# Substitutions in a minibinder against a Terrabacteria cupin

The target is a cupin from the Terrabacteria group, possibly one domain of a larger protein.

Target sequence: MPPRRPHPGIETRRVDGQGMTLVEYRFDPAARFPVHHHPEEQVSVVTGGSVVFHVDGREVELQAGQMVRVAPHVPHGATAGPAGATMLNVLAPRRRGDVVYD

Starting minibinder sequence: MPSEKTKRLAELFARIALGEGGNPSTEELEDAVEALKQELKKVTREELREFVKIVFEGIDDDEDTIEFLIEVFTRLAKN

In silico complex, binder last:
Amino acid sequence: MPPRRPHPGIETRRVDGQGMTLVEYRFDPAARFPVHHHPEEQVSVVTGGSVVFHVDGREVELQAGQMVRVAPHVPHGATAGPAGATMLNVLAPRRRGDVVYD
Amino acid sequence: MPSEKTKRLAELFARIALGEGGNPSTEELEDAVEALKQELKKVTREELREFVKIVFEGIDDDEDTIEFLIEVFTRLAKN
């Protein structure tokens, strides 16, 4: 399945399911996903490397195995650490549109 | 027919993804993901295949997507 490249240094692969969307992210070192929001609730689980997650104006560093929940419409973004990162986002309900950048 | 392991995986994933049982606290989310990881470690590749086909819509004939999802959940289980 071909990846998408929404931002420099970021590849995503998306699969929709029953009532949710799963997106795998692969970040090059220090790659940044800008702060944005969307109506879907999100659970993000880091599966490799590290990510500094910006959520509602605060920063949370996540290592592999750690996770964060983002409530609907809450502004959030992510910056990969110096070794890059892989991360899974699970979004509910199923994503219907593009995200809204702040 | 999905196995009991496969049904259990789908229930755990739905709890994480859809918030079934209410809005989880951070601790409840961490516990749910850990439970999912432990169950993922107990299943065969064929049971993983069943699981992804139950949870993800319209992929039954899409082998590339099935393989991708199997790898995704395998990686999740290792962390």

Every structure and every effect on binding described here is a computed prediction rather than a measurement.

## Trial 1: Glu57Phe

The binder's Glu57, in the loop after helix 3, touches target Gly17 and forms a salt bridge with target Arg94. With phenylalanine there, predicted binding is reduced. The ring rests against target Gln18, but the salt bridge is gone, as is the backbone hydrogen bond between binder Val55 and Gln18. The new contact probably cannot repay these polar losses.

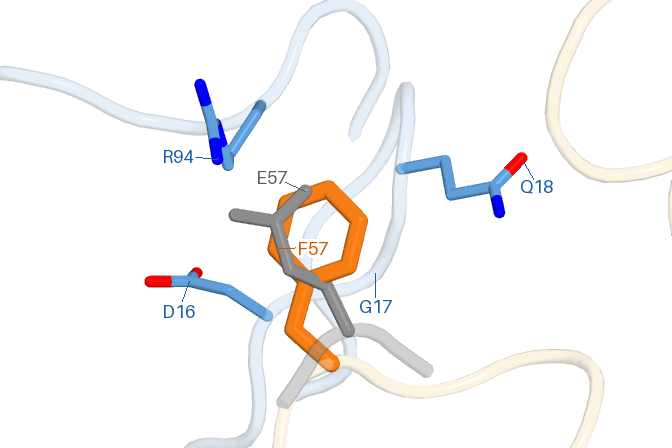
Glu57Phe near target Asp16, Gly17, Gln18 and Arg94, with the old side chain in gray, the new one in orange and target residues in blue. Each close-up shows one of several predicted models, with close polar atoms joined by dashes; only those that persist from model to model count as bonds in the text.

## Trial 2: Arg75Lys

On binder helix 4, Arg75 touches target Thr47 and pairs with target Glu24, while lying close to the target's positively charged Arg26. Lysine improves predicted binding, and this variant becomes the working design. Lys75 keeps the Thr47 contact and hydrogen-bonds to target Thr86, away from both charged residues. Escaping repulsion and finding a neutral partner may be worth more than the salt bridge.

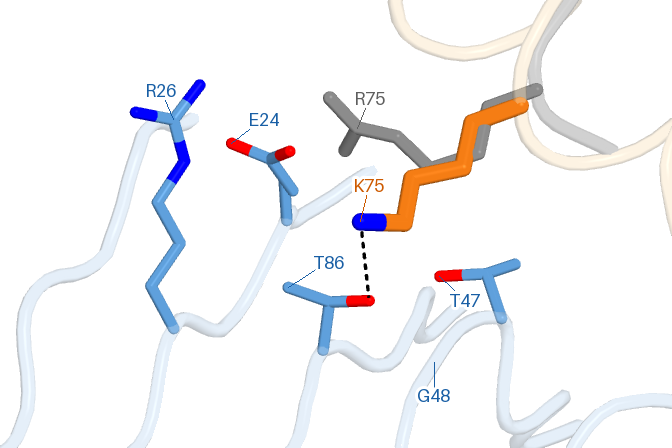
Arg75Lys with target Glu24, Arg26, Thr47 and Thr86.

## Trial 3: Val55Asn

Val55, on binder helix 3, makes a backbone-to-backbone hydrogen bond with target Gln18. Asparagine brings a large predicted loss, and the binder can no longer be placed reliably. Either residue could make that bond, so the contact does not explain the result. Valine may help support the binder's own fold.

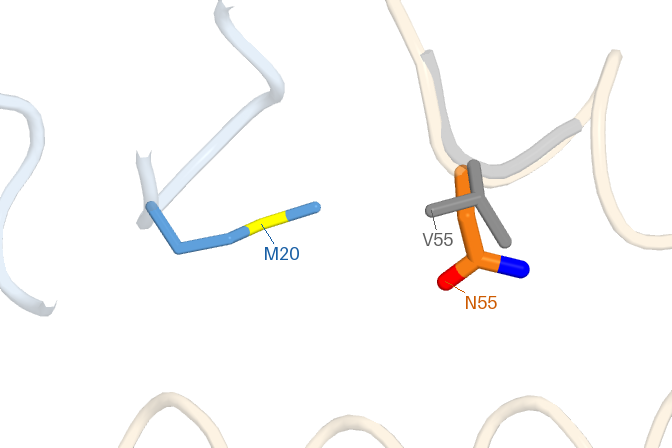
Val55Asn beside target Met20.

## Trial 4: Phe68Val

The ring of binder Phe68, on helix 4, lies against target Met1, Arg13, Val15 and Glu24. Valine is predicted to destabilize the complex severely, leaving no trustworthy arrangement to inspect. It is likely too short to span this surface, and its branching near the backbone is less suited to a helix.

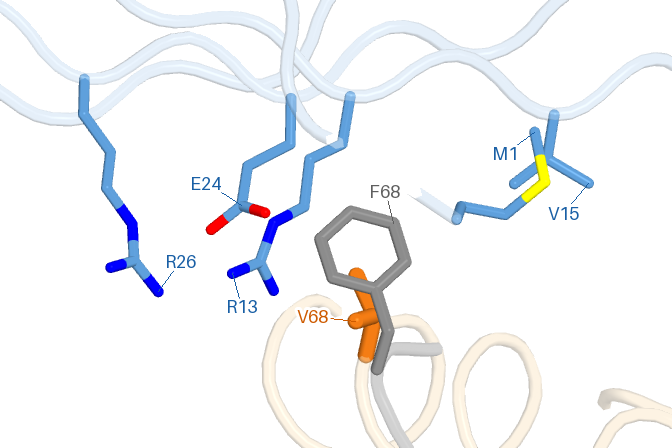
Phe68Val with target Met1, Arg13, Val15, Glu24 and Arg26.

## Trial 5: Leu18Asn

Leu18, on binder helix 1, covers target Gly19 and Met20. Predicted affinity is lower with asparagine, which only grazes those residues and target Ala92. Binder Glu57 also loses its contact with Gly17 and its salt bridge to Arg94. This patch appears to need a nonpolar partner.

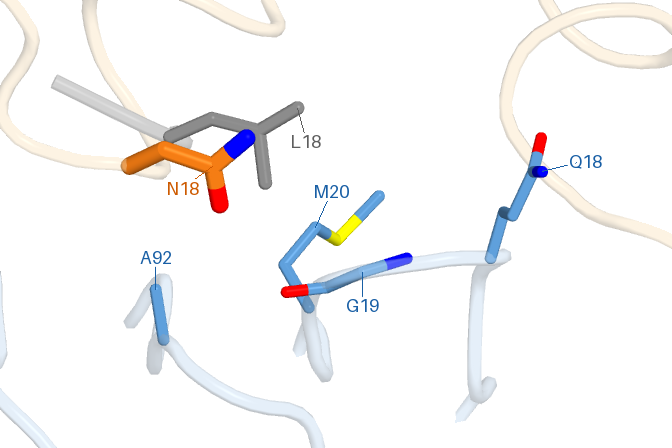
Leu18Asn with target Gln18, Gly19, Met20 and Ala92.

## Trial 6: Leu18Arg

The same binder leucine over target Gly19 and Met20 now becomes arginine. The predicted loss is large. Arg18 finds no lasting contact, and binder Asn79 slips away from target Thr47. As with asparagine, a polar end group seems a poor replacement for leucine's hydrophobic tip.

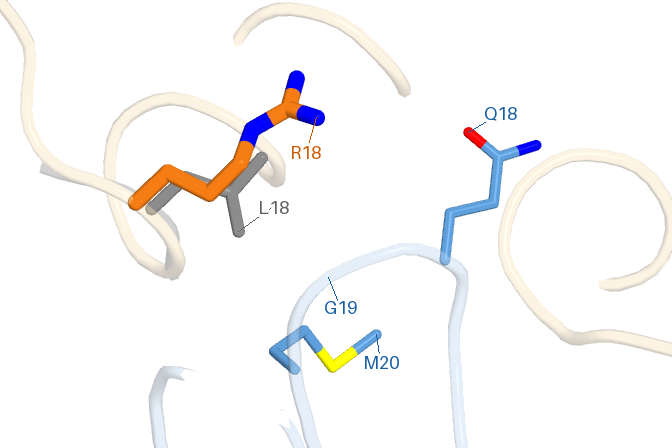
Leu18Arg near target Gln18, Gly19 and Met20.

## Trial 7: Glu57Ile

In the working design, binder Glu57 touches target Gly17 and Gln18 and pairs with Arg94. Isoleucine sharply reduces predicted binding, and the model settles on no dependable binding mode. Like phenylalanine, it cannot form the salt bridge. Its branched shape may also strain the loop.

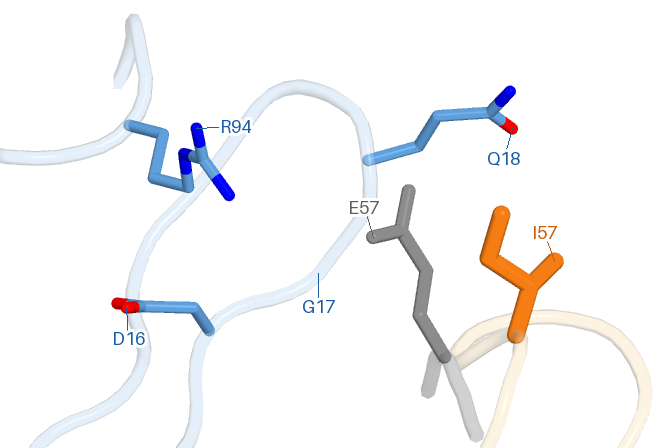
Glu57Ile with target Asp16, Gly17, Gln18 and Arg94.

## Trial 8: Asn79Thr

The binder's C-terminal Asn79 touches target Thr47 and Ala64 and hydrogen-bonds to the Thr47 backbone. Threonine gives a large predicted gain and is carried forward alongside Lys75. Thr79 gives up the hydrogen bond but nestles against Thr47, Ala64 and Gly65, while binder Glu57 gains a hydrogen bond to target Gln18. Threonine's methyl group may fit these small residues better than an amide does, though the modest contact changes hardly explain the size of the gain.

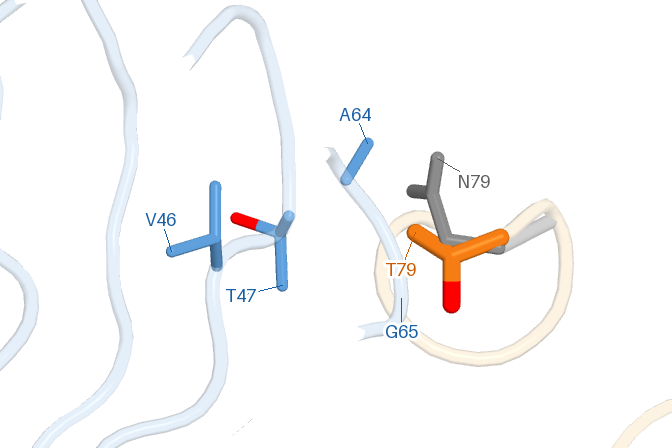
Asn79Thr with target Val46, Thr47, Ala64 and Gly65.

## Trial 9: Asp64Tyr

Asp64, on binder helix 4, only brushes target Met1. Tyrosine leaves predicted binding essentially unchanged and is not kept. The ring makes fuller contact with Met1, and binder Lys37 gains a hydrogen bond to the backbone of target Gly65, but the Glu57 hydrogen bond to Gln18 disappears. These changes may cancel, or covering a probably mobile chain end may offer little.

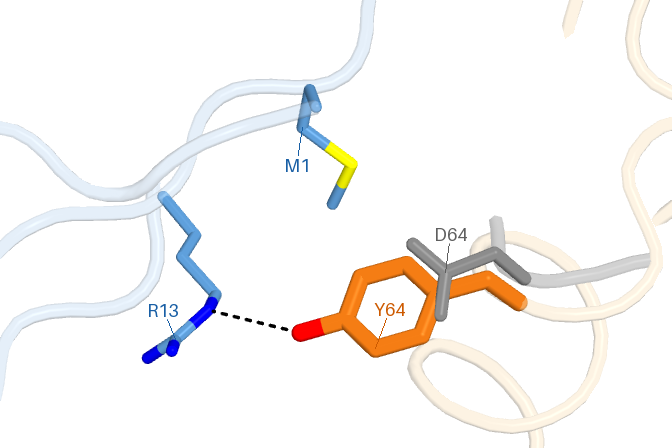
Asp64Tyr beside target Met1 and Arg13.

## Trial 10: Phe56Gln

Binder Phe56, in the loop after helix 3, sits on a hydrophobic patch formed by target Val15, Met20 and Leu22. Glutamine is predicted to destabilize the complex. It keeps only a glancing contact with Val15, and the binder shifts, separating its Leu18 from target Met20 and its Glu57 from target Gln18. The ring probably anchors this region.

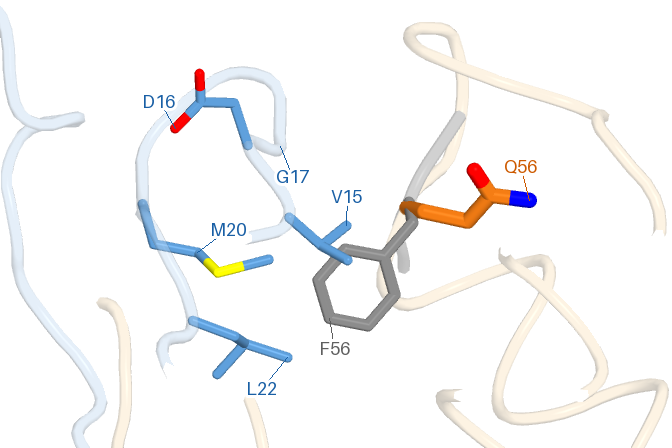
Phe56Gln with target Val15, Asp16, Gly17, Met20 and Leu22.

## Trial 11: Val72Arg

Val72, on binder helix 4, meets target Leu88. Predicted affinity is much lower with arginine. Arg72 leaves Leu88 to form a salt bridge with target Glu24, which brings it close to Arg26, and binder Phe68 loses contact with target Val15. As in trial 2, pairing with Glu24 comes with a nearby positive charge, and here it likely costs useful hydrophobic contact too.

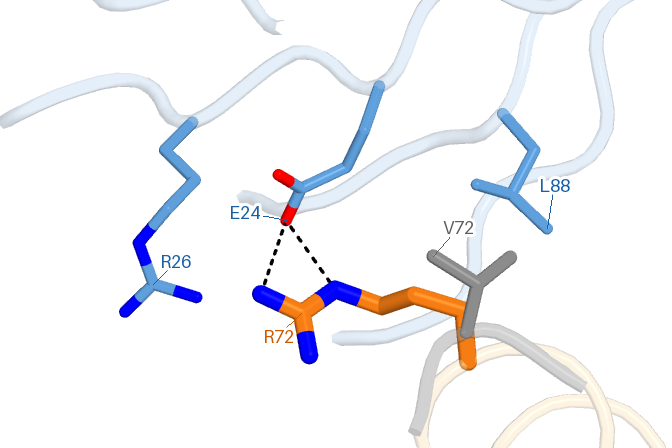
Val72Arg with target Glu24, Arg26 and Leu88.

## Trial 12: Leu29Val

On binder helix 2, Leu29 rests against target Met67 and Arg69. Valine makes no clear difference to predicted binding, so leucine stays. Val29 trades Met67 for target Val43 and keeps Arg69, while binder Ile16 and Thr26 pick up contacts with Val43 and Arg69, respectively. Neighbors seem able to compensate for a smaller nonpolar residue.

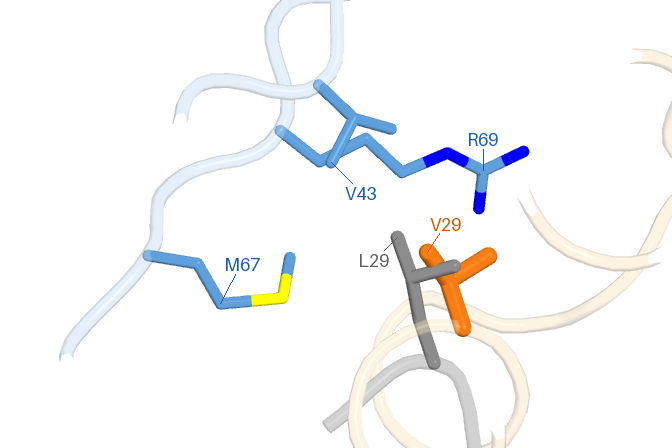
Leu29Val with target Val43, Met67 and Arg69.

## Trial 13: Thr26Asp

Thr26, near the start of binder helix 2, has no consistent contact with the target. Aspartate is predicted to stabilize the complex and joins Lys75 and Thr79 in the working design. Asp26 forms a salt bridge with target Arg69, and binder Lys37 hydrogen-bonds to the Gly65 backbone. That hydrogen bond also appears in trials 9 and 12 without a predicted gain, so the salt bridge is the likelier cause. Acidic residues also tend to suit the first turn of a helix.

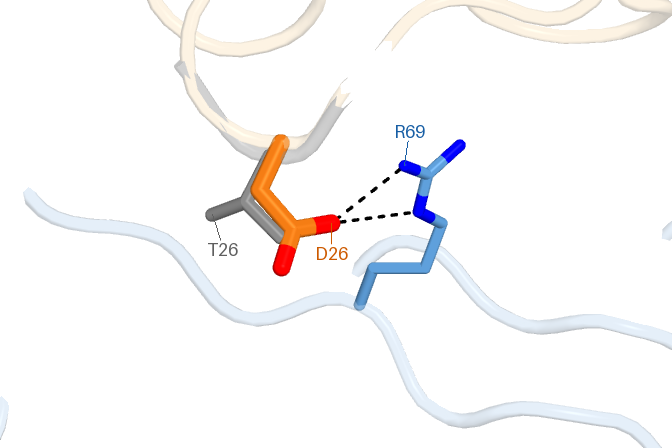
Thr26Asp beside target Arg69.

## Trial 14: Lys37Tyr

Lys37, on binder helix 2, hydrogen-bonds to the backbone of target Gly65. The change to tyrosine yields a predicted loss. Tyr37 retains a hydrogen bond there and presses against target Val45 and Gly65, but binder Ala17 loses target Met20, and binder Leu76 moves from target Thr47 to Leu88. The bulky ring may disturb the wider fit.

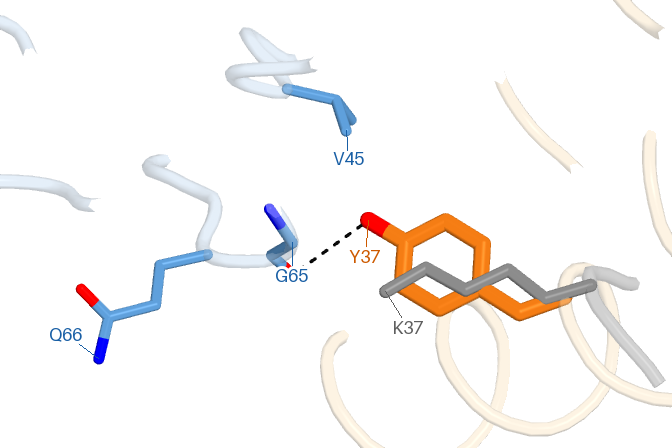
Lys37Tyr with target Val45, Gly65 and Gln66.

## Trial 15: Phe56Met

Binder Phe56, which covers target Val15, Met20 and Leu22, becomes methionine. Predicted binding is reduced. Met56 holds only Val15, although binder Phe13 now reaches Leu22. Together with the glutamine result, this suggests that the patch needs the breadth of a ring as well as hydrophobicity.

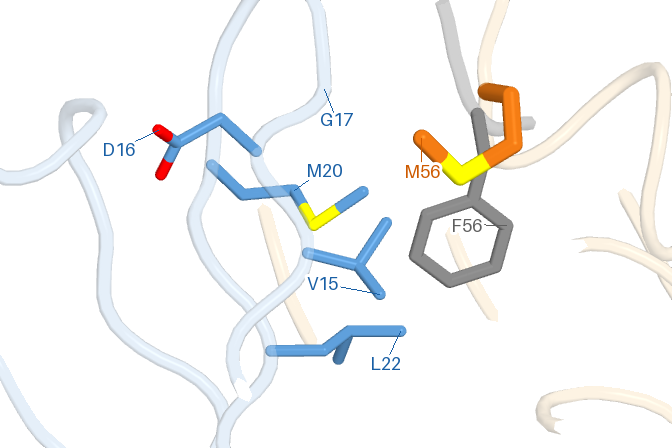
Phe56Met with target Val15, Asp16, Gly17, Met20 and Leu22.

## Trial 16: Ser25Tyr

Ser25, in the binder loop before helix 2, lies just within reach of target Arg69. With tyrosine, predicted affinity drops. The ring finds target Val60, but the backbone of binder Pro24 loses its hydrogen bond to Arg69, and binder Leu18 lifts off target Gly19 and Met20. Accommodating the ring probably pulls the binder away from more valuable contacts.

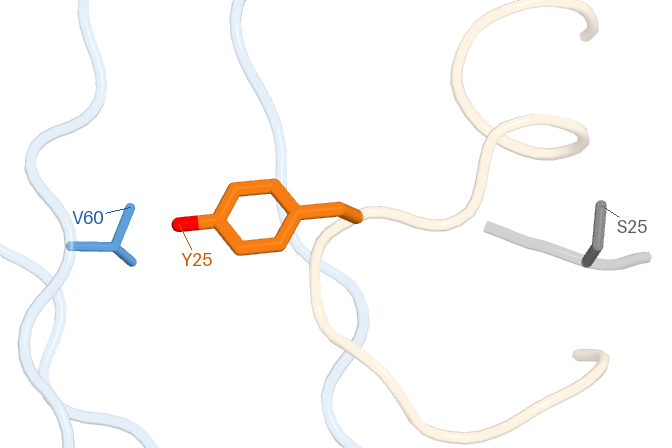
Ser25Tyr near target Val60, with the old binder laid onto the new pose.

## Trial 17: Thr65Ser

Thr65, on binder helix 4, contacts target Met1 and Val15. Serine lowers predicted affinity. It loses Val15 and scarcely reaches Met1, with no contact changes elsewhere. Serine is threonine without the methyl group, so that group probably supplies the useful nonpolar contact.

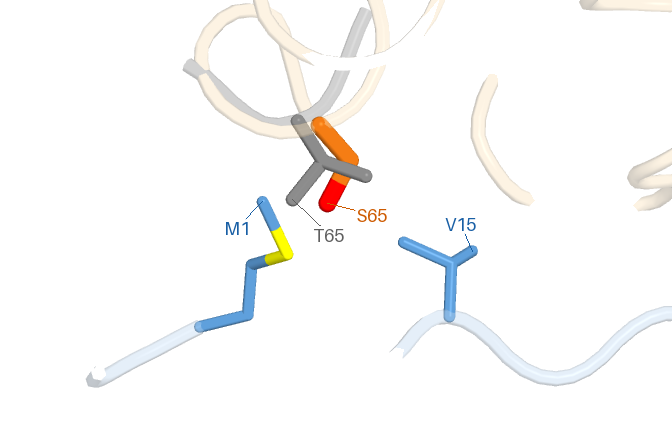
Thr65Ser with target Met1 and Val15.

## Trial 18: Phe68His

Histidine replaces binder Phe68, the ring spanning target Met1, Arg13, Val15 and Glu24. The result is a predicted loss. His68 keeps Arg13 and Glu24 and hydrogen-bonds to the latter, but lets go of Met1 and Val15. Binder Thr65 and Phe73 also lose target Val15 and Leu22, respectively. Histidine fares better than valine did, which suggests that a ring helps and that a larger, nonpolar one helps more.

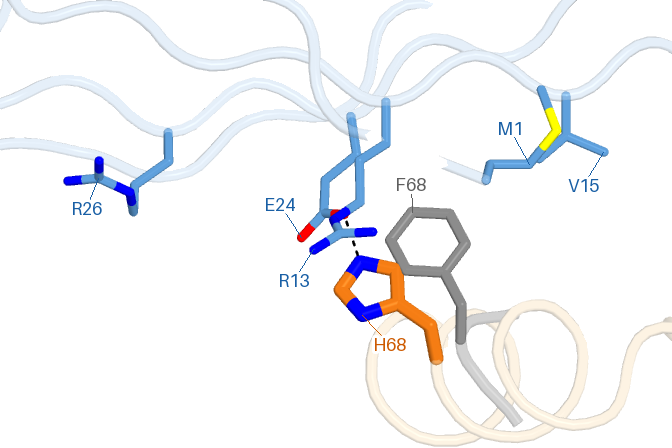
Phe68His with target Met1, Arg13, Val15, Glu24 and Arg26.

## Trial 19: Glu57Asp

Binder Glu57 now makes a backbone hydrogen bond with target Asp16, touches Gly17 and Gln18, and pairs with Arg94. Predicted binding is about the same with aspartate, and glutamate is retained. Asp57 preserves the backbone bond, the Gly17 contact and the salt bridge, and hydrogen-bonds to Gln18. Given the predicted losses with phenylalanine and isoleucine, negative charge appears to matter more than length.

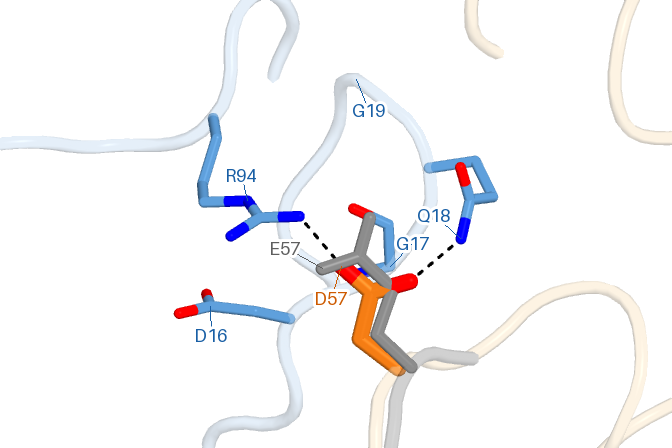
Glu57Asp with target Asp16, Gly17, Gln18, Gly19 and Arg94.

## The final design

The best design carries Thr26Asp + Arg75Lys + Asn79Thr. Its interface is modelled with confidence, and its predicted binding is greatly improved over the start.

Final sequence: MPSEKTKRLAELFARIALGEGGNPSDEELEDAVEALKQELKKVTREELREFVKIVFEGIDDDEDTIEFLIEVFTKLAKT

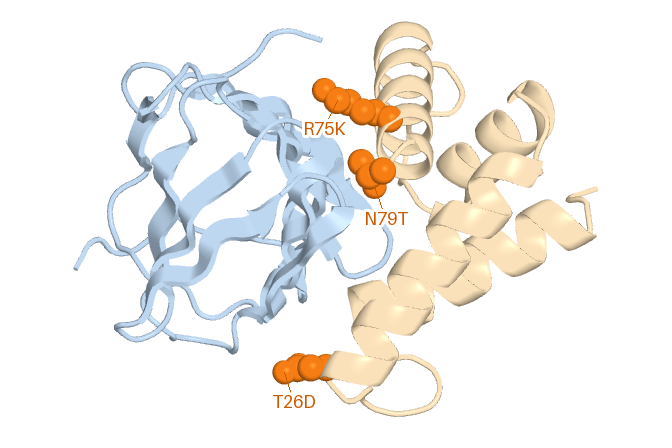
The final complex, with the target in pale blue, the binder in pale orange and the side chains that differ from the start as orange spheres.

## What this target wants from a binder

The predictions favor nonpolar cover for the target's hydrophobic strand residues. That means phenylalanine at binder position 56 over Val15, Met20 and Leu22, phenylalanine at 68 and threonine at 65 beside Met1 and Val15, leucine at 18 over Gly19 and Met20, and valine at 72 against Leu88. Valine is also preferred to asparagine at 55, while position 29 accepts leucine or valine.

Around this core, the predictions favor acidic residues at binder positions 26 and 57, facing target Arg69 and Arg94. Lysine at 75 suits target Thr47 and Thr86, and threonine at 79 suits Thr47, Ala64 and Gly65.

They disfavor shrinking the hydrophobic anchors or making them polar, removing the charge at 57, and reaching for target Glu24 with an arginine that also approaches Arg26. Tyrosine at binder positions 25, 37 or 64 adds local contact without a predicted gain, so a new contact is best judged together with what the rest of the interface gives up.